Nanobody replacements against an elongation factor G-binding protein domain

The target is the Elongation factor G-binding protein C-terminal treble-clef zinc-finger domain-containing protein from Micrococcales; the sequence shown may be one domain of it.

Target sequence: MQPLSEKTIRSAFVNASRSETKKLTLPENFATLDWENLEYLGWRDPKMPQRGYLVHSNAAGQTRALLLRSADGTRKRSSLAMCDMCRDVNIPCYVGVFSTRRAGQPGRDGDTLGTMICSNFECSTNVRIPPPKNAIYPDPMVVVAERIELLDERVNSFIGRV
Starting nanobody, numbered straight along the chain: QVQLQESGGGLVQAGGSLKLSCTASGLTFSTYIFGWFRQIARKKREFVASILPSGRRINYLDSVKGRFIISRDDAKNTLYLQMNSLKPEDTAVYYCAAVDFGNPNSRGDEDIYWGQGTQVTVSS

Every structure and every effect on binding below is computed, read from a structure prediction model's scoring of the interface, and none is measured.

1. Q: The parent sequence, meaning the best design so far, is the starting nanobody. Round 1 makes the replacements I33V, S50P and S54D. In CDR1, I33 rests against target I136 and Y137. In CDR2, the S50 side chain hydrogen-bonds to the backbone of target I136, and S54 hydrogen-bonds to target E146 through both backbone and side chain. Kindly let me know what you would expect these to do to the strength of binding, if anything.
A: Probably weaken it, and the predicted drop is large. The parent sequence stays. The model finds no reliable pose, so there are no new contacts to read. One plausible factor is that D54 brings negative charge towards acidic E146.

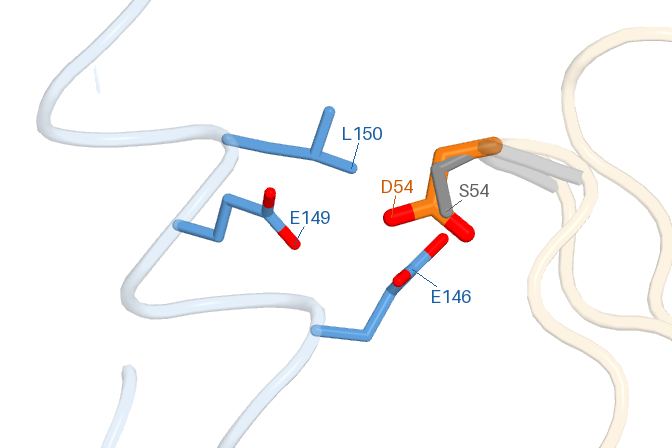
Close-up of S54D, the variant laid onto the earlier design's pose, with the old side chain gray, the new one orange and target residues E146, E149 and L150 blue. In every panel, a dashed line is a polar contact in that particular model; a bond that most other predictions lack is treated as absent in the text.

2. Q: Assume G35L and R57Q are introduced. G35, in CDR1, only grazes target I136. R57, in CDR2, lies along target A145 and E146 and forms salt bridges with target E146 and E149. Is binding to the target predicted to drop?
A: Yes, predicted to drop a long way, and the parent sequence stays. Again the modelled pose is too uncertain to interpret. Q57 is neutral, so it cannot form the salt bridges of R57, which may be part of the loss.

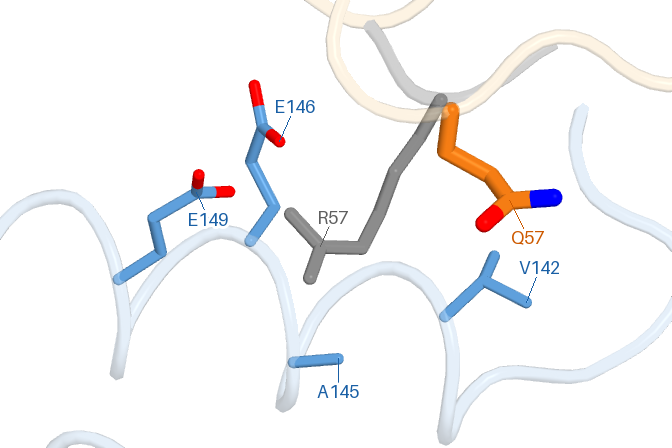
Close-up of R57Q, the variant laid onto the earlier design's pose, with target residues V142, A145, E146 and E149.

3. Q: hey, R56K, F101W and G108R: good idea or bad idea for binding? R56, in CDR2, forms salt bridges with target E149 and E153. F101, in CDR3, nestles among target V143, E146, R147 and L150, and its backbone hydrogen-bonds to R147. The backbone of G108, also in CDR3, hydrogen-bonds to target N134.
A: Bad idea; predicted binding drops, though not drastically. The parent sequence stays. K56 keeps the salt bridges and R108 keeps the backbone bond. W101 loses touch with L150, and binder D109 no longer rests on target A135. These small losses do not fully explain the result.

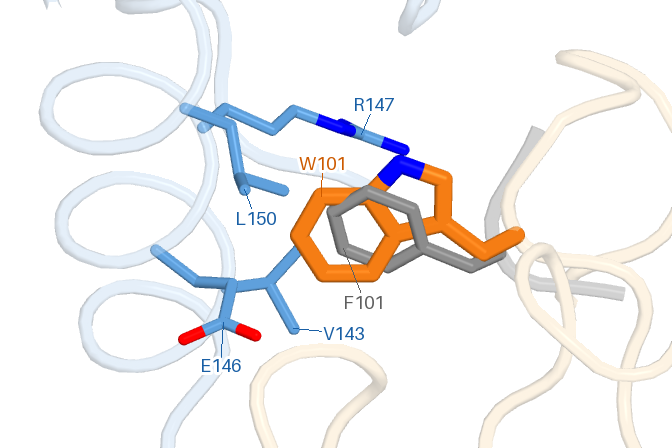
Close-up of F101W, with target residues V143, E146, R147 and L150.

4. Q: Round 4 brings S54H, P104V and I112Y. S54 hydrogen-bonds to target E146 as before. In CDR3, P104 sits against target V89 and I112 against target N134. Kindly let me know what you would expect these to do to the strength of binding, if anything.
A: Probably weaken it, by a large predicted margin; the parent sequence stays. V104 moves to target P131 and Y137, and Y112 gains hydrogen bonds to N134 and the backbone of I136. Yet H54 touches L150 instead and loses its hydrogen bonds to E146, which may outweigh the gains.

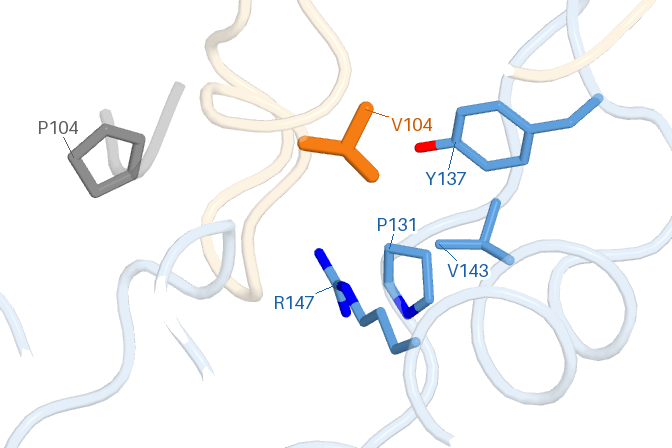
Close-up of P104V, the old binder laid onto the new pose, with target residues P131, Y137, V143 and R147.

5. Q: Assume L52E and D109L are introduced. L52, in CDR2, sits against target V142 and E146. D109, in CDR3, touches target A135 and hydrogen-bonds to its backbone through the side chain. Is binding to the target predicted to drop?
A: Yes, a steep drop is predicted, and the parent sequence stays. No dependable pose emerges. E52 would place a negative charge near acidic E146, a likely source of repulsion.

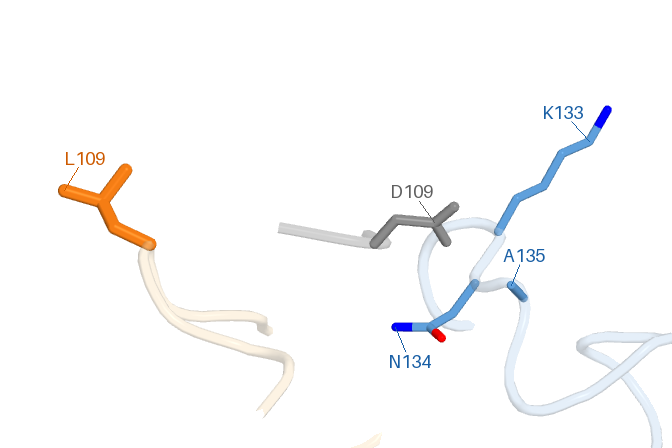
Close-up of D109L, the variant laid onto the earlier design's pose, with target residues K133, N134 and A135.

6. Q: hey, S50I, R56Q and A97H: good idea or bad idea for binding? The S50 side chain bonds to the backbone of target I136, R56 forms salt bridges with target E149 and E153, and A97, in CDR3, lightly meets I136.
A: Bad idea; predicted binding falls sharply, and the parent sequence stays. The model cannot place this variant with confidence. Q56 has no charge to offer the two glutamates, which may contribute.

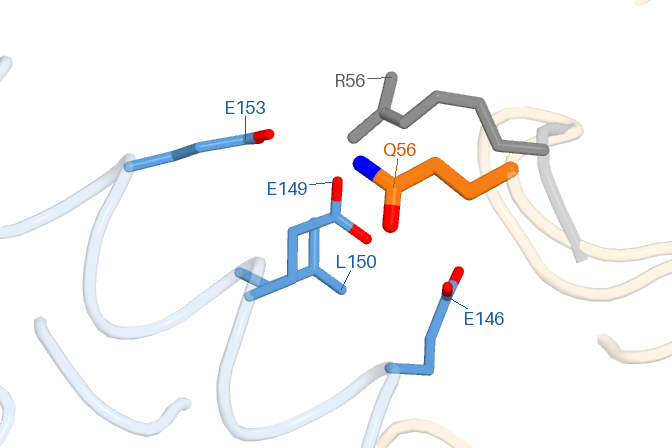
Close-up of R56Q, the variant laid onto the earlier design's pose, with target residues E146, E149, L150 and E153.

7. Q: Round 7 makes D100F and G102Y, neighbors in CDR3. D100 has no lasting contact with the target, and G102 just reaches target D88. Kindly let me know what you would expect these to do to the strength of binding, if anything.
A: Probably strengthen it; the predicted gain is clear, and this variant becomes the parent sequence. Y102 lies against target R87 and hydrogen-bonds to target R154, while F100 still finds no lasting partner. The likely reason is that tyrosine offers an aromatic ring and a polar group where glycine has no side chain, though F100 is not ruled out as a help.

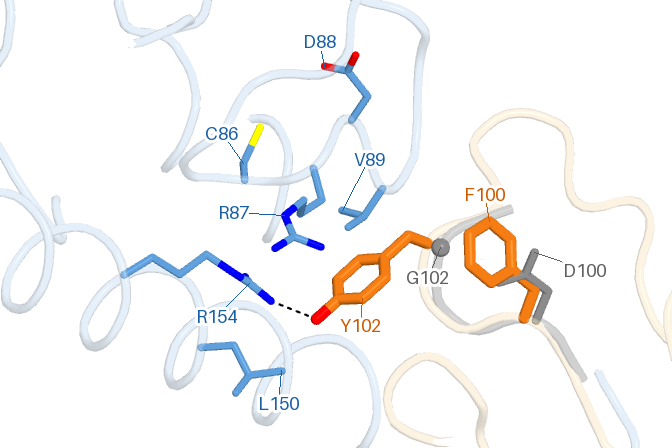
Close-up of G102Y and D100F, with target residues C86, R87, D88, V89, L150 and R154.

8. Q: Assume L52F and F101Y are introduced. L52 touches target V142 and E146. F101 contacts target V143, E146, R147 and L150, with a backbone bond to R147. Is binding to the target predicted to drop?
A: Yes, predicted to drop heavily; the parent sequence stays. F52 adds contact with V143, but Y101 keeps only R147 and L150 and loses its backbone bond. Binder S50 also lets go of I136. Tyrosine's extra polar group may sit poorly beside greasy V143.

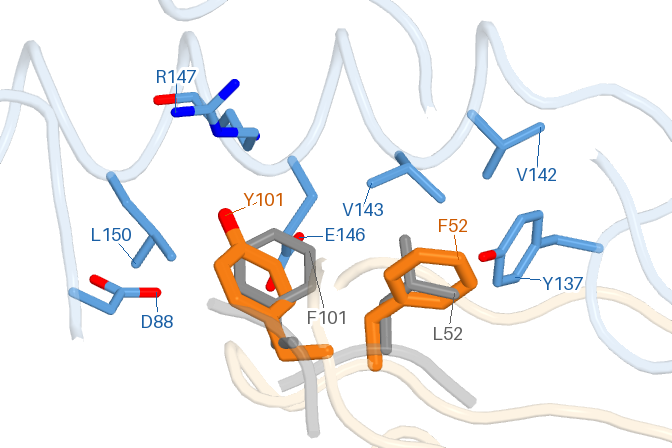
Close-up of F101Y and L52F, with target residues D88, Y137, V142, V143, E146, R147 and L150.

9. Q: hey, R56Y and F101Y: good idea or bad idea for binding? R56 holds its salt bridges to target E149 and E153, and F101 its place among target V143, E146, R147 and L150.
A: Bad idea; binding is predicted to drop, by a moderate amount. The parent sequence stays. Y56 scarcely meets E149, Y101 keeps only R147, and binder Y102 leaves R87 and R154 for I129, P131 and R147. Losing the positive charge at 56 is one likely cost.

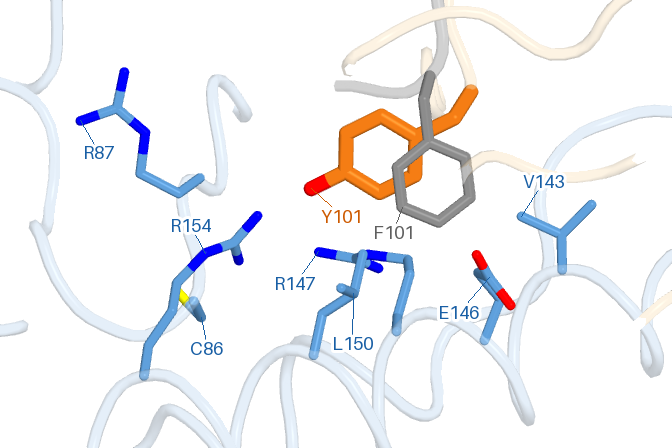
Close-up of F101Y, with target residues C86, R87, V143, E146, R147, L150 and R154.

10. Q: Round 10 makes I33G, P104R and S106D. I33 rests on target I136 and Y137, P104 now only skims target V89 and N90, and S106, in CDR3, sits against target P132. Kindly let me know what you would expect these to do to the strength of binding, if anything.
A: Probably nothing; predicted binding is about level, and the parent sequence stays. G33, R104 and D106 all touch the target only lightly. Binder L52 and V99 pick up Y137, and A97 picks up I136, which may offset what the smaller G33 gives away.

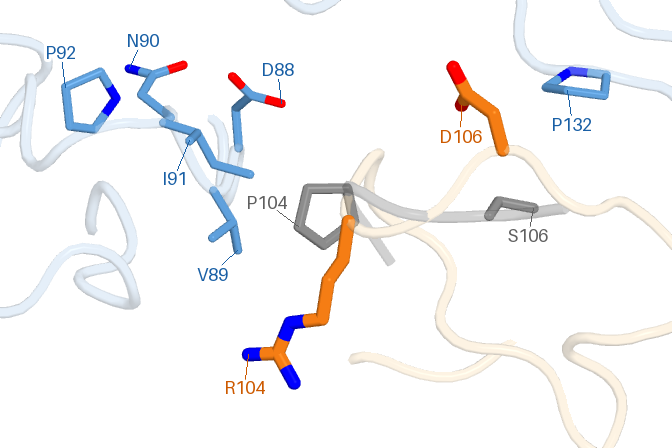
Close-up of P104R and S106D, with target residues D88, V89, N90, I91, P92 and P132.

11. Q: Assume S54A, V99I and F101Y are introduced. S54 hydrogen-bonds to target E146 through backbone and side chain, V99, in CDR3, touches target I136, and F101 keeps its contacts with V143, E146, R147 and L150. Is binding to the target predicted to drop?
A: Yes, a large drop is predicted, and the parent sequence stays. I99 gains N134 and Y137, but Y101 retains only R147. A54 keeps the backbone bond to E146 and, having no polar side chain, loses the other, a probable part of the cost.

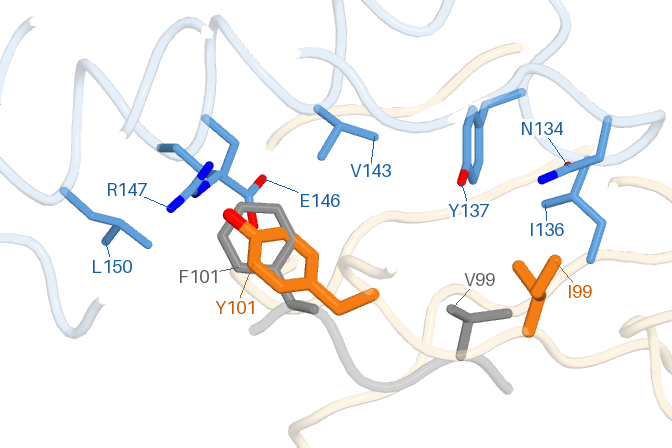
Close-up of F101Y and V99I, with target residues N134, I136, Y137, V143, E146, R147 and L150.

12. Q: hey, I33G, L52T and P104R: good idea or bad idea for binding? I33 rests on target I136 and Y137, L52 on target V142 and E146, and P104 skims V89 and N90.
A: Good idea, predicted affinity rises clearly, and this variant becomes the parent sequence. T52 touches Y137 and hydrogen-bonds to E146. R104 forms a salt bridge with target D88 and hydrogen-bonds to N126. Opposite charges at R104 and D88 may help, but R104 made no such bridge in round 10, so the credit remains shared.

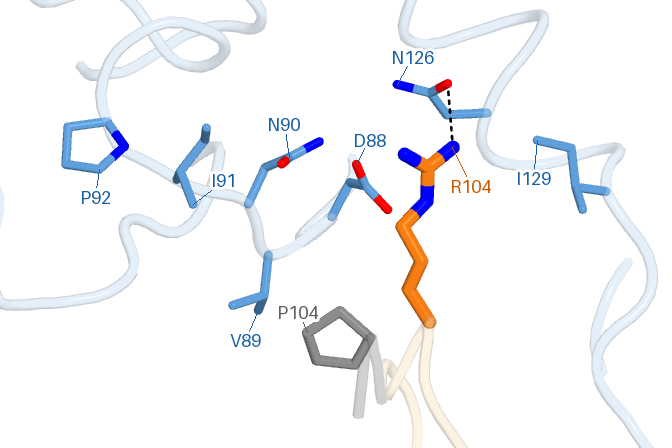
Close-up of P104R, with target residues D88, V89, N90, I91, P92, N126 and I129.

13. Q: Round 13 makes F34G, F101W and R104D. The backbone of F34, in CDR1, hydrogen-bonds to target Y137. F101 touches target Y137, V143, E146 and R147, and R104 holds D88 and N126. Kindly let me know what you would expect these to do to the strength of binding, if anything.
A: Probably weaken it, with a large predicted loss; the parent sequence stays. G34 and W101 keep the contacts of the residues they replace. D104 touches N90 instead, and its negative charge cannot pair with acidic D88, the likeliest visible reason.

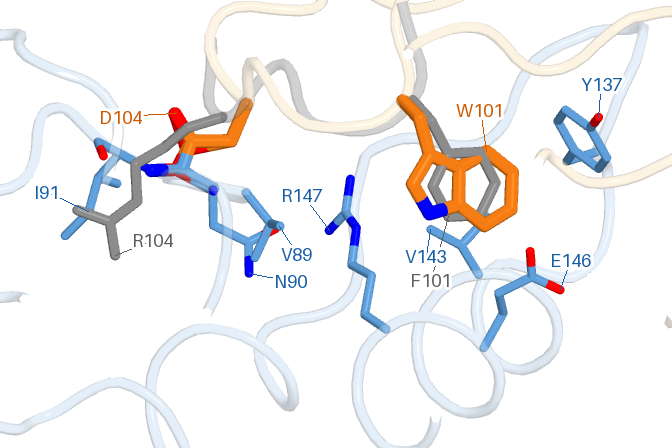
Close-up of F101W and R104D, with target residues V89, N90, I91, Y137, V143, E146 and R147.

14. Q: Assume Y102R, R104N and D109L are introduced. Y102 touches target R87 and R147 and hydrogen-bonds to R154, R104 pairs with D88, and the D109 side chain bonds to the backbone of A135. Is binding to the target predicted to drop?
A: Yes, predicted to drop severely; the parent sequence stays. R102 shifts to M82 and V89, N104 makes only faint contact, and L109 turns to V143. Binder N103 gains backbone bonds to R87 and V89, but not enough to compensate. A positive R102 near the target's arginines may be unwelcome.

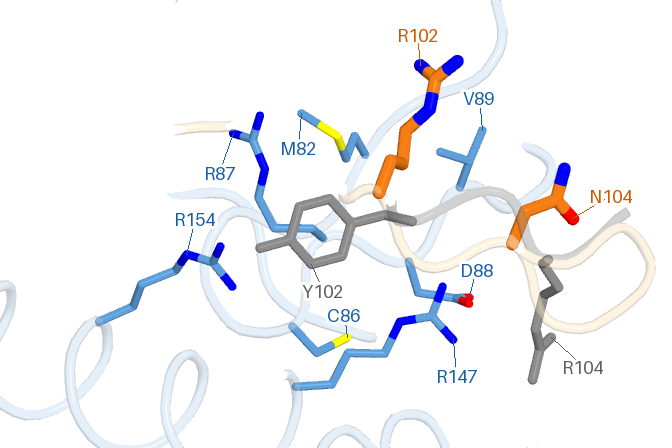
Close-up of Y102R and R104N, with target residues M82, C86, R87, D88, V89, R147 and R154.

15. Q: hey, R57A, N103T and S106N: good idea or bad idea for binding? R57 touches target V142, A145 and E146 and forms salt bridges with E146 and E149. In CDR3, N103 only brushes target R147, and S106 only brushes P132.
A: Bad idea; binding is predicted to drop, though not by a large step. The parent sequence stays. T103 and N106 touch the target as slightly as before, while A57 loses the salt bridges. With no charge left there, position 57 is the likely weak point.

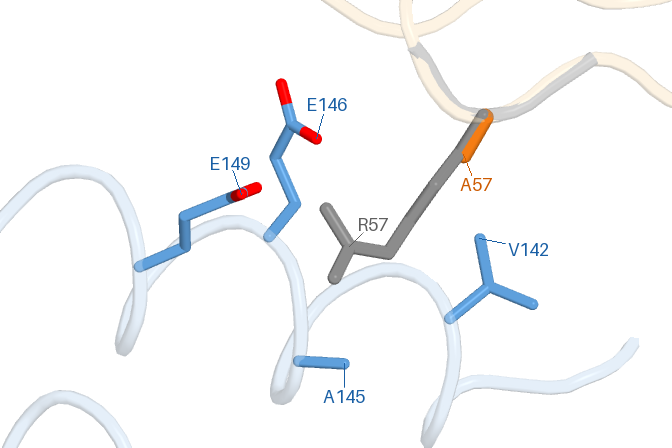
Close-up of R57A, with target residues V142, A145, E146 and E149.

16. Q: Round 16 makes I51V, S106D and D109P. The backbone of I51, in CDR2, hydrogen-bonds to target Y137, S106 brushes P132, and the D109 side chain bonds to the backbone of A135. Kindly let me know what you would expect these to do to the strength of binding, if anything.
A: Probably strengthen it; the predicted gain is clear, and this variant becomes the parent sequence. V51 keeps its backbone bond and D106 reaches L80. P109 touches nothing, and R104 loses D88 and N126. Binder N103 now hydrogen-bonds to D88, which may make up for some of that, but the contacts do not settle why the total improves.

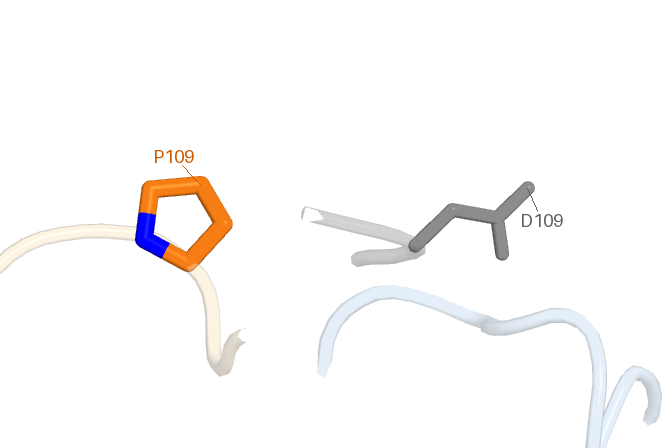
Close-up of D109P, the old binder laid onto the new pose, with no target residue close enough to be drawn.

17. Q: Assume G35H, T52G and I112M are introduced. G35 grazes target I136, T52 touches Y137 and E146 and hydrogen-bonds to E146, and I112 rests on A135 and I136. Is binding to the target predicted to drop?
A: Yes, a large drop is predicted, and the parent sequence stays. The modelled pose is not trustworthy. G52 has no side chain with which to replace the bond from T52 to E146, one probable loss.

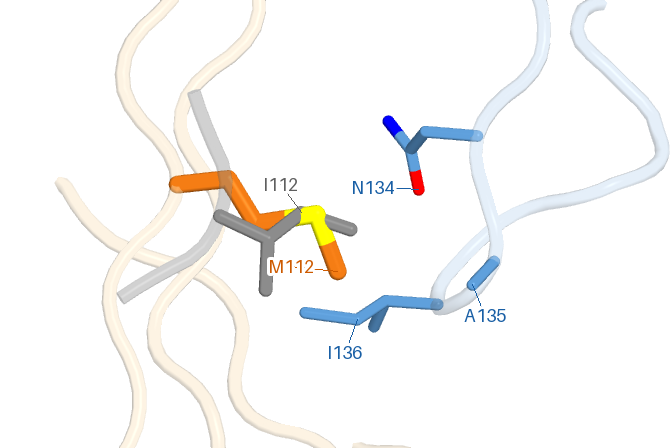
Close-up of I112M, the variant laid onto the earlier design's pose, with target residues N134, A135 and I136.

The overall best is the variant from round 16, predicted to bind far more strongly than the starting nanobody.

Final nanobody: QVQLQESGGGLVQAGGSLKLSCTASGLTFSTYGFGWFRQIARKKREFVASVTPSGRRINYLDSVKGRFIISRDDAKNTLYLQMNSLKPEDTAVYYCAAVFFYNRNDRGPEDIYWGQGTQVTVSS

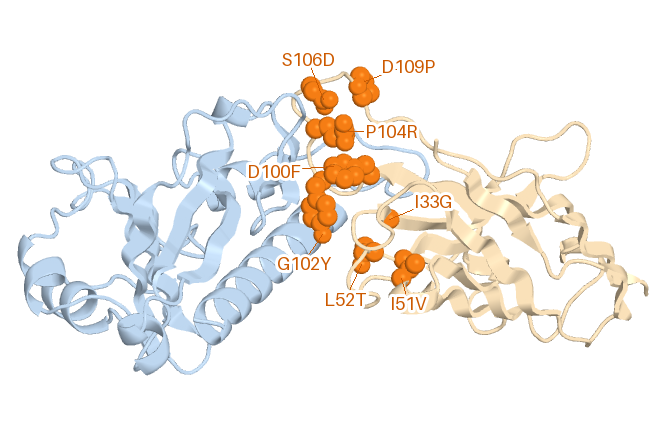
The whole final complex, with the target pale blue, the binder pale orange and the side chains that differ from the start shown as orange spheres.

What does this target want from a binder? The predictions favor a CDR2 that answers the acidic helical residues E146, E149 and E153. Positions 56 and 57 call for arginine: neutral residues there always come with a loss, and although K56 keeps the salt bridges, its round also loses. Position 54 suits serine, small and able to hydrogen-bond to E146. Position 52 does best with threonine, while E, F and G there all belong to losing rounds.

In CDR3, the predictions favor F101 beside V143 and R147, since every round with W or Y there falls. An aromatic Y102 suits the target's R87 and R147, where R102 appears in a losing round. R104 is in the best design, but its salt bridge to D88 comes and goes, so its share is uncertain. P109 arrives in a gain and L109 only in losses, although P109 itself touches nothing.

Things to avoid are negative charge facing E146, extra positive charge near the target's arginines, and side chains added at G35. Nearly all of these replacements come in groups, so each lesson is a lean, not a proof.